# Nanobody swaps against 7,8-dihydroneopterin aldolase

The target is 7,8-dihydroneopterin aldolase from Bacteroidota.

Target sequence: MTTITIEGMEFYAPIGHFEEEQIIGTYFEVDLSFEVHTDNAEISDNLNDTVDYSRVYRIIKSIMTEKCNLLEHVCHKILTTITKEFNEIQSAKVKVSKLNPAMGGKINRVSVEKLFHI

Starting nanobody, numbered sequentially along the chain: EVQLVESGGGLVQPGGSLRLSCAASGRDFRIFASGWFRQAPGKGRELVASIMGSSSYTYYPDSVEGRFTISRDNAKRMVYLQMNSLRAEDTAVYYCAAVVEEGGGEPKMYWGQGTQVTVSS

Backbone model:
Amino acid sequence: MTTITIEGMEFYAPIGHFEEEQIIGTYFEVDLSFEVHTDNAEISDNLNDTVDYSRVYRIIKSIMTEKCNLLEHVCHKILTTITKEFNEIQSAKVKVSKLNPAMGGKINRVSVEKLFHI
Amino acid sequence: EVQLVESGGGLVQPGGSLRLSCAASGRDFRIFASGWFRQAPGKGRELVASIMGSSSYTYYPDSVEGRFTISRDNAKRMVYLQMNSLRAEDTAVYYCAAVVEEGGGEPKMYWGQGTQVTVSS
């Protein structure tokens, strides 16, 4: 069982509760970790024997381009899509952070984290 | 109430440069994000640059990436758009926009009245 982590994925996206945030867009950071069996890839050195990290990133990038109101829904879409696409995934955790959110004060980020287990 | 006033538009030849300025005025406001939008005749407004109010994060669509640069001076409450290598298709009315937080309330978006940029021989 191997944990694979993709951290610090940065996106500009039209995501937020306020329409103004969606019009001007804001910045987000996505962190994803997941557990898979990689026994064949560890021996074969073959990309086809492991989860393709570039495909995972492209799926997340596509999801982040969609208009959305809630970070919780973004997390749900990411986990649902990734675990359907890669049935090798045994567990996963995603954190979506809104950077410099408009919350009436000086706040670095607000984050939502969601877990998936088989 | 926040007011935004653009300046620096004009007529320029293809390949030329212009610098647009946007002055923000008002009381008890904090800029969450600033942007420049443009609108060509018969088209909708499109974002051409944005910058976060408290960080260096910037965004540009592919159509202007590498040619346009947004910047800000928070002390002067100014936002700038440097436009280089201008093309005929950049001809539009350019609007400054800001999303601001007033008195700790919900974010509100303000627009300037626009400045014309014309790229023609």

Every structure and binding effect described here is a computed prediction, and none has been measured.

## Trial 1: S50R and Y57M

With S50R and Y57M, predicted binding drops sharply. Both sit in CDR2, where S50 grazes target Y12 and I24, and Y57 packs against target Y27 and L99. The variant cannot be placed reliably, so its contacts are unknown. Arginine may crowd a tight spot, or methionine may replace the ring poorly. The starting design remains the parent sequence.

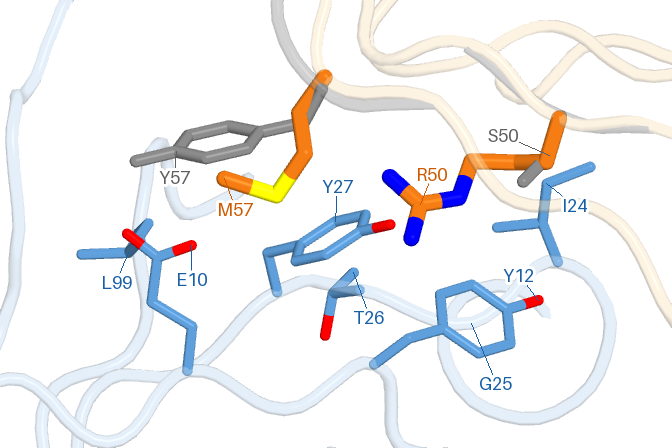
S50R and Y57M laid onto the earlier pose near target Y12, I24, Y27 and L99, with old side chains gray, new ones orange and target residues blue. Throughout, dashed lines are the polar contacts of just the one model drawn; the text goes by what most predictions agree on, which may be fewer bonds.

## Trial 2: M52E and T58L

The predicted outcome of M52E and T58L is a loss. In CDR2, M52 lightly touches target Y27, L99 and N100, while T58 makes a backbone hydrogen bond with Y27. No dependable pose emerges. A charge beside largely nonpolar side chains could be costly, but the swaps cannot be separated, and neither is kept.

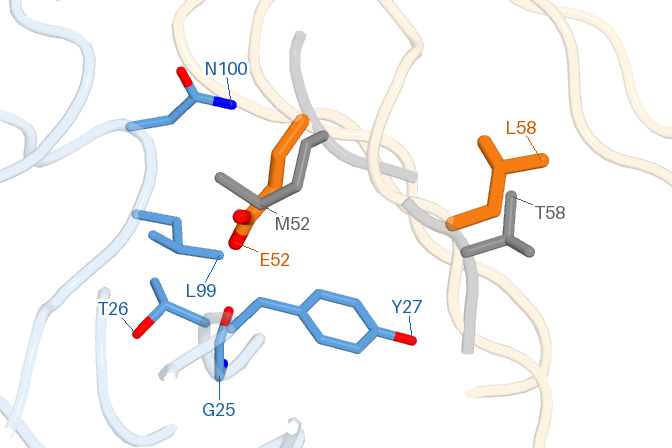
M52E and T58L near target Y27, L99 and N100.

## Trial 3: S54Y, Y57W and E101D

Three swaps are made, S54Y, Y57W and E101D, and modelled binding is essentially unchanged. In CDR2, Y54 turns a faint touch on target N100 into packing on N100 and K106, plus a hydrogen bond to the P101 backbone. W57 keeps target Y27 and L99 and reaches E10. In CDR3, D101 gives up target A102 but hydrogen-bonds to the backbone of G105 as well as G104. Extra contacts need not mean a better design, and the parent sequence stays.

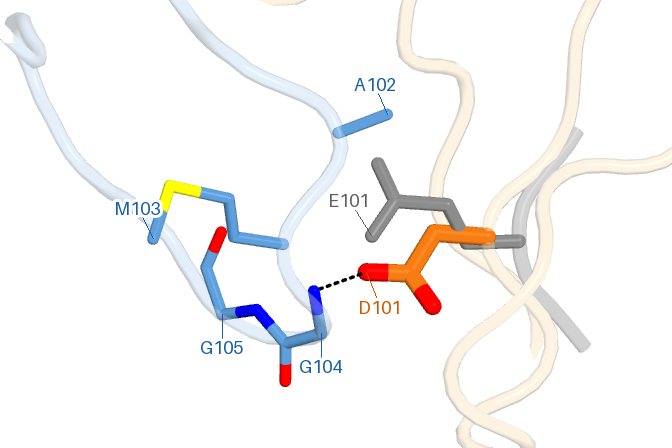
E101D beside target A102, M103, G104 and G105.

## Trial 4: P107F

The binder bearing P107F is predicted to underperform the parent sequence. P107, in CDR3, packs against target F18 and A102, whereas the variant's placement is uncertain. Proline is compact and restricts the backbone, so phenylalanine may overfill the space or loosen the loop. P107 stays.

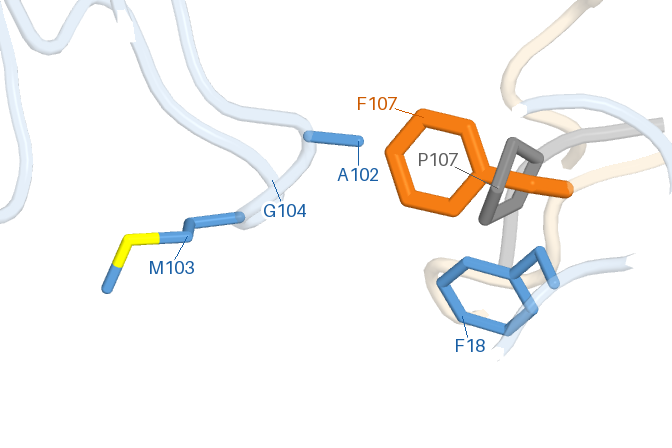
P107F near target F18 and A102.

## Trial 5: Y59V and P107V

Binding with Y59V and P107V is expected to be far worse. The swaps remove the CDR2 ring resting on target Y12 and the proline against target F18 and A102, and no convincing pose remains. Valine is nonpolar but offers neither a flat face nor proline's backbone constraint. Either loss could matter, and both swaps are dropped.

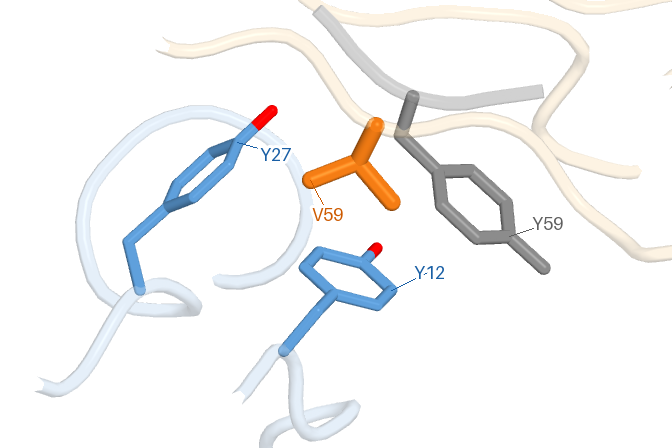
Y59V near target Y12 and Y27.

## Trial 6: S55T and G104P

Given S55T and G104P, predicted binding stays level. In CDR2, the hydrogen bond from S55 to target N100 becomes a faint touch. Binder G104, in CDR3, only brushes target G104, and proline there has no lasting contact. Framework L47 gains packing on target Y12. The lost hydrogen bond appears dispensable, and the parent sequence is unchanged.

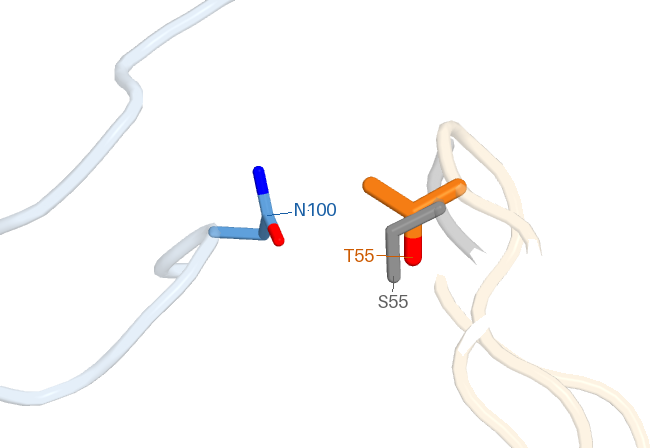
S55T beside target N100.

## Trial 7: Y59T and E106V

The computed outcome of Y59T and E106V is a large loss. Y59 packs on target Y12, and E106, in CDR3, on target F18. The variant has no trustworthy pose. Both replacements are short and branched and may fail to reach those rings. Neither is kept.

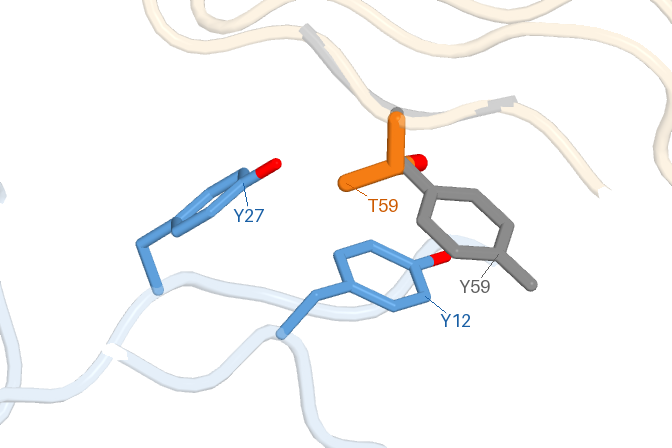
Y59T laid onto the earlier pose near target Y12 and Y27.

## Trial 8: S50I

A single swap is made, S50I, and predicted binding declines. Serine's light contact with target Y12 and I24 might suggest room for a hydrophobic group, yet the isoleucine variant cannot be positioned with confidence. Together with trial 1, this suggests that the site needs a small side chain, a hydroxyl, or both. S50 stays.

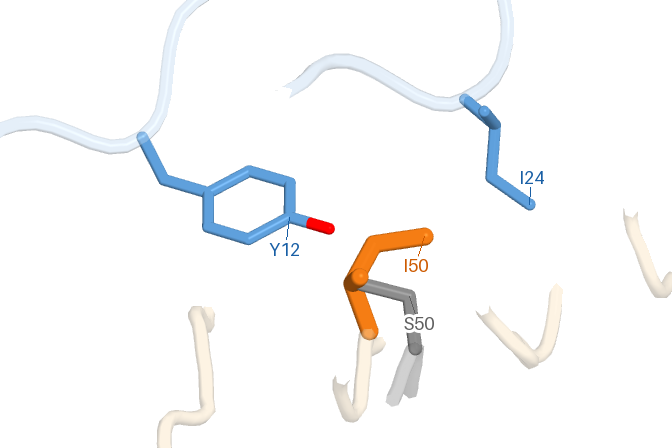
S50I near target Y12 and I24.

## Trial 9: F32W and Y59I

The binder bearing F32W and Y59I is predicted to trail the parent sequence. F32, in CDR1, packs on target T26, P101 and A102, and Y59 on target Y12. The new arrangement is unresolved. Tryptophan may be too large, although losing the Y59 ring could equally explain the result. Both are discarded.

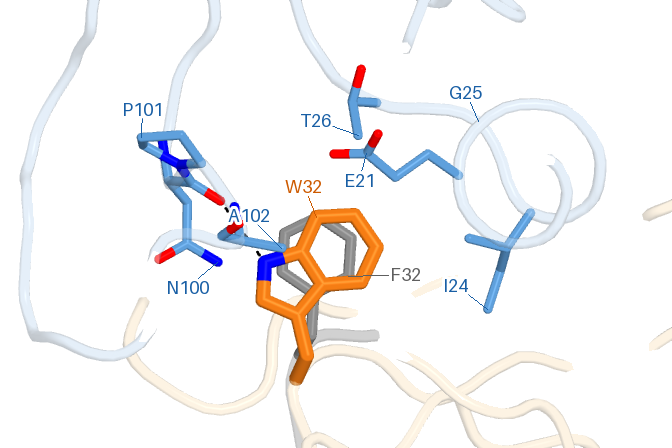
F32W near target T26, P101 and A102.

## Trial 10: A33I

Binding with A33I is expected to be better. A33, in CDR1, packs only on target I24, while isoleucine reaches both I24 and Y12, plausibly filling a hydrophobic gap. Around it, binder L47 gains packing on target Y12, S50 hydrogen-bonds to Y12, and M52 packs on target N100. Binder V99 loses target I24. The swap stands alone, so it earns the credit and enters the parent sequence.

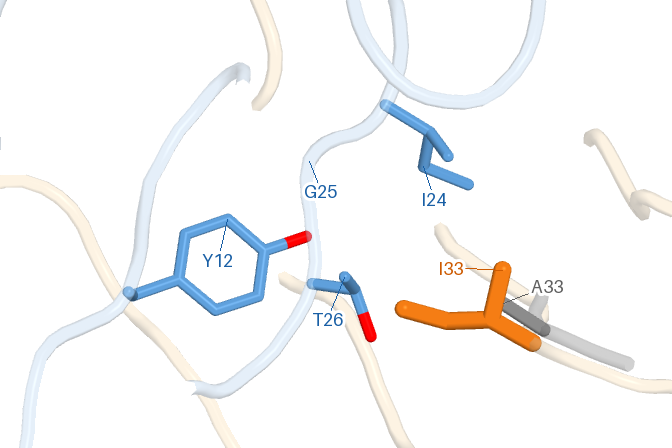
A33I near target Y12, I24 and T26.

## Trial 11: D28T, F32Y and Y57R

With D28T, F32Y and Y57R, predicted binding rises. Position 28, in CDR1, has no persistent target contact before or after. Y32 retains packing on target P101 and A102, and its hydroxyl allows a new hydrogen bond to T26. R57 loses target L99 but still packs on Y27 and forms a salt bridge with E10. Arginine seems well suited here, with a long chain for the ring and a positive tip for the acid. No swap is isolated, and all three are carried forward.

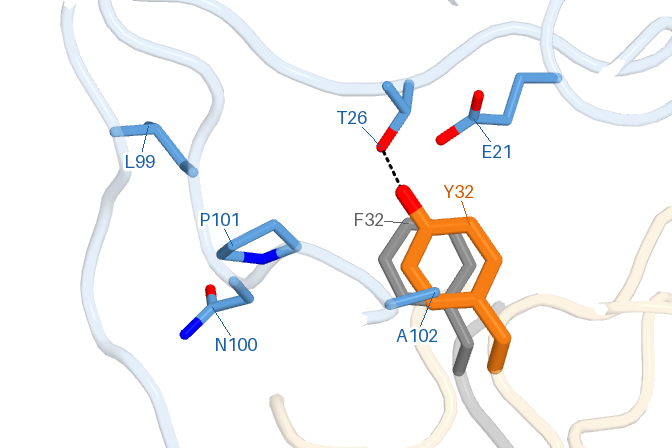
F32Y near target T26, P101 and A102.

## Trial 12: S50L and V99S

The predicted outcome of S50L and V99S is a steep loss. S50 now hydrogen-bonds to target Y12, which leucine's side chain cannot do. V99, in CDR3, packs on target E20, and serine offers less surface for that. With no reliable pose these reasons are tentative, though they agree with trial 8. Neither swap is kept.

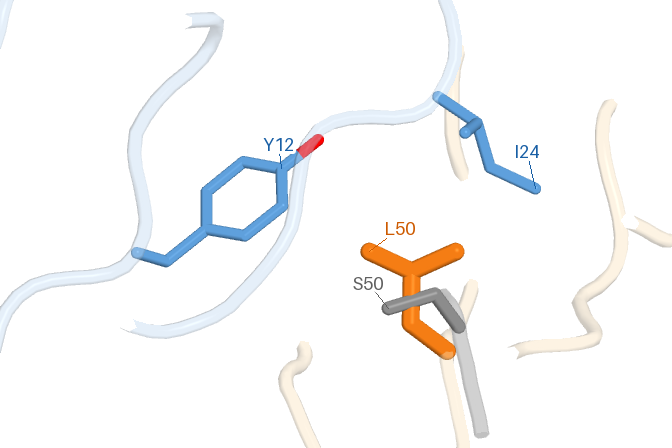
S50L near target Y12 and I24.

## Trial 13: S55G and V99L

Two swaps are made, S55G and V99L, and modelled binding improves. G55 gives up a marginal touch on target N100. Binder L99 packs on target I24 where valine met E20, arguably a better match for a nonpolar side chain.

The neighbors shift too. Binder I33 moves its packing from target Y12 to Y27, S50 packs on Y12, and Y32 gains a backbone hydrogen bond to target N100. T58 loses its backbone bond to target Y27. The gain belongs to the pair, and both join the parent sequence.

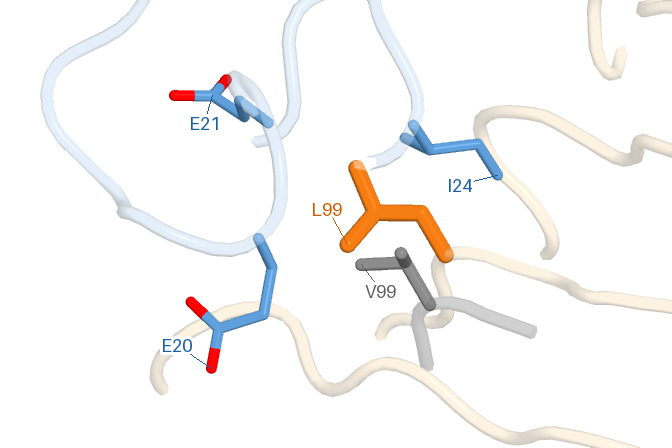
V99L near target E20, E21 and I24.

## Trial 14: Y59E, A97T and E101Y

The binder bearing Y59E, A97T and E101Y is predicted to fall short of the parent sequence. The swapped positions keep their partners: 59 meets target Y12 and Y27, 97 in CDR3 skims target I24, and 101 packs on target G104. Elsewhere, backbone hydrogen bonds from binder Y32 to target N100 and from I51 to target Y27 disappear, as does an unfavorable approach of R57 to target R109. The lost bonds may contribute, but the contacts do not single out a cause. The swaps are dropped.

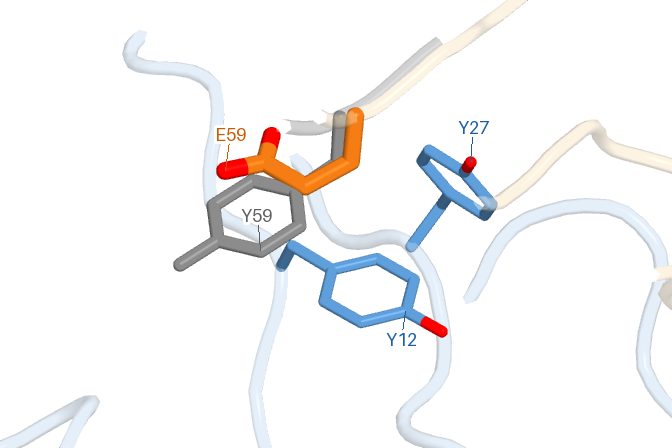
Y59E beside target Y12 and Y27.

## Trial 15: Y32R, S50Y and R57Y

Binding with Y32R, S50Y and R57Y is expected to be much worse. In the parent sequence, Y32 covers target P101 and A102, S50 hydrogen-bonds to target Y12 and Y27, and R57 forms salt bridges with target E10 and E29. The variant finds no credible pose. It removes a packing ring, enlarges position 50 and gives up the charge pairing all at once, so blame cannot be assigned. None is kept.

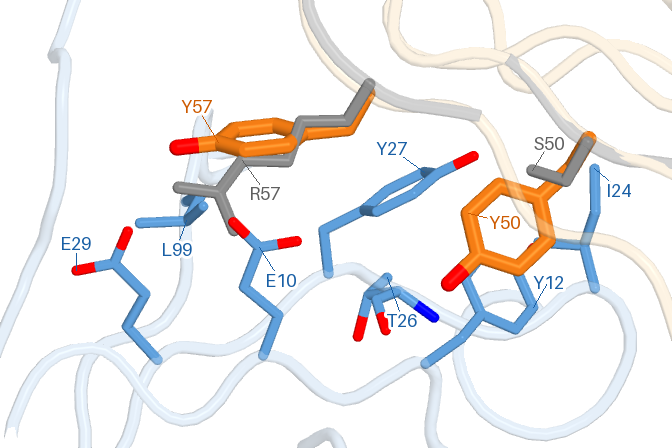
R57Y and S50Y laid onto the earlier pose near target E10, Y12, Y27 and E29.

## Trial 16: A97S

Given A97S, predicted binding holds steady. Alanine and serine both make only glancing contact with target I24, so the added hydroxyl apparently finds little to do. The parent sequence keeps A97.

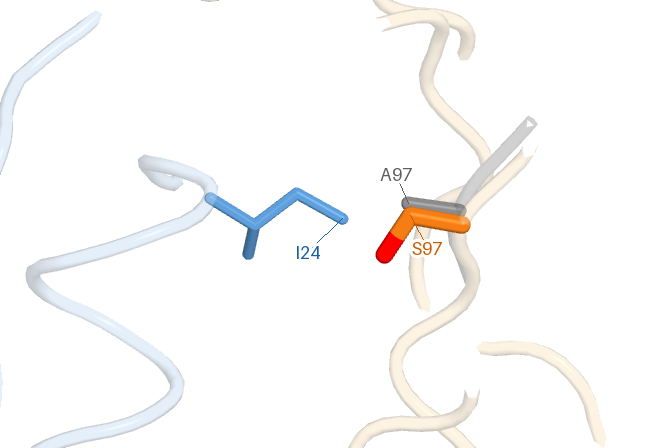
A97S near target I24.

## Trial 17: R57S and L99D

The computed outcome of R57S and L99D is a large loss. Serine cannot reproduce the salt bridges from R57 to target E10 and E29, and has little surface to lay on Y27. Aspartate replaces the leucine on target I24 with a negative charge, close to acidic E20. Either could be damaging, though the pose is too uncertain to tell. Both are discarded.

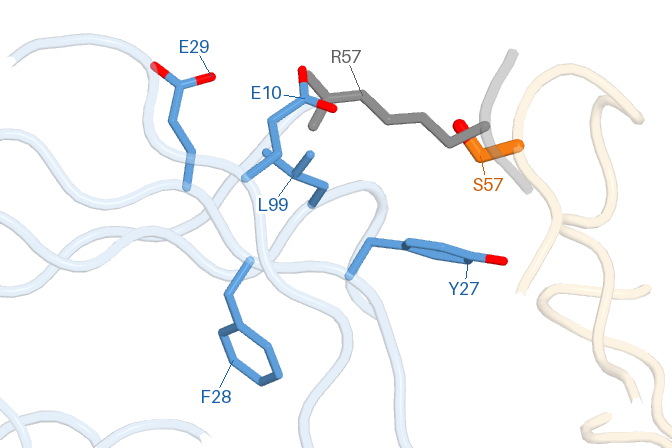
R57S near target E10, Y27 and E29.

## Trial 18: M52N and M109L

Two swaps are made, M52N and M109L, and predicted binding improves. N52 keeps methionine's packing on target Y27 but loses L99 and N100. In CDR3, binder L109 meets the same target helix residues as before: E20, I23 and I24. Y32 loses its backbone bond to target N100, and R57 loses its packing on E10 and its salt bridge with E29. These contacts do not explain the gain, though the less flexible leucine may fit the helix better. Both swaps are carried forward.

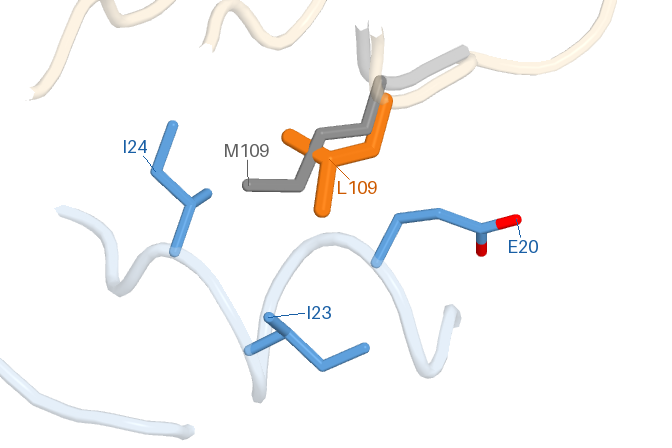
M109L against target E20, I23 and I24.

## Trial 19: I51F and Y59N

The binder bearing I51F and Y59N is predicted to underperform the parent sequence. In CDR2, the backbone hydrogen bond from I51 to target Y27 fades to a slight touch with F51. N59 still packs on target Y12 and Y27, though with a smaller side chain, and I33 gains target T26. A disturbed backbone or the missing ring could account for the decline. Neither swap is kept.

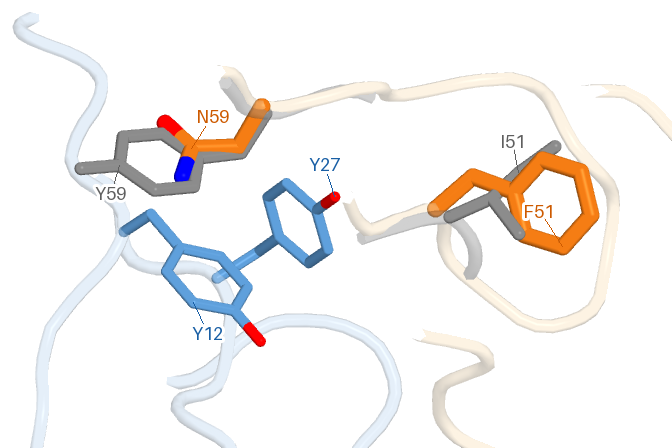
Y59N and I51F near target Y12 and Y27.

## The final design

The best design comes from trial 18 and carries D28T, F32Y, A33I, M52N, S55G, Y57R, V99L and M109L. Its predicted binding is far better than that of the starting nanobody, and its interface is modelled with confidence.

Final sequence: EVQLVESGGGLVQPGGSLRLSCAASGRTFRIYISGWFRQAPGKGRELVASINGSGSRTYYPDSVEGRFTISRDNAKRMVYLQMNSLRAEDTAVYYCAALVEEGGGEPKLYWGQGTQVTVSS

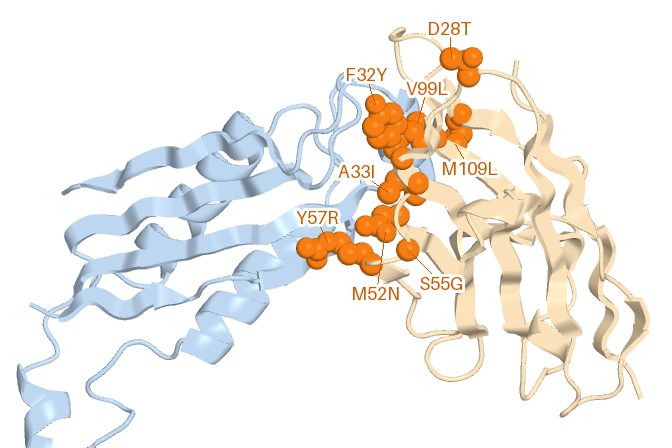
The whole final complex, with the target pale blue, the binder pale orange and side chains that differ from the start as orange spheres.

## What this target wants from a binder

Around target Y12 and Y27, the predictions favor close packing with hydrogen bonds. Binder I33, the only swap to give a gain on its own, lies against target I24 and Y27. Small, polar S50 hydrogen-bonds to both tyrosines, Y59 packs on both, and framework L47 adds contact with Y12. Backbone hydrogen bonds to Y27 involve binder 50, 51 and 57. A long, positive side chain at 57 appears to suit target E10.

On the target helix, the predictions favor nonpolar side chains. Binder L99 and L109 cover I24 and the neighboring E20, with L109 also reaching I23 and framework F37 adding to I24.

At the target loops, they favor an aromatic ring at binder 32, where tyrosine packs on P101 and A102 and, in the final model, hydrogen-bonds to the G104 backbone. Binder E101 also meets target G104, E106 meets F18, and P107 meets F18 and A102.

The clearest things to avoid are a bulky side chain at 50 and replacing P107, each of which has a single-swap predicted loss behind it. Every variant that replaces Y59, or puts serine or aspartate at binder 99, also fares worse, though always alongside other swaps. Binder positions 55 and 97 appear tolerant of the small side chains tried.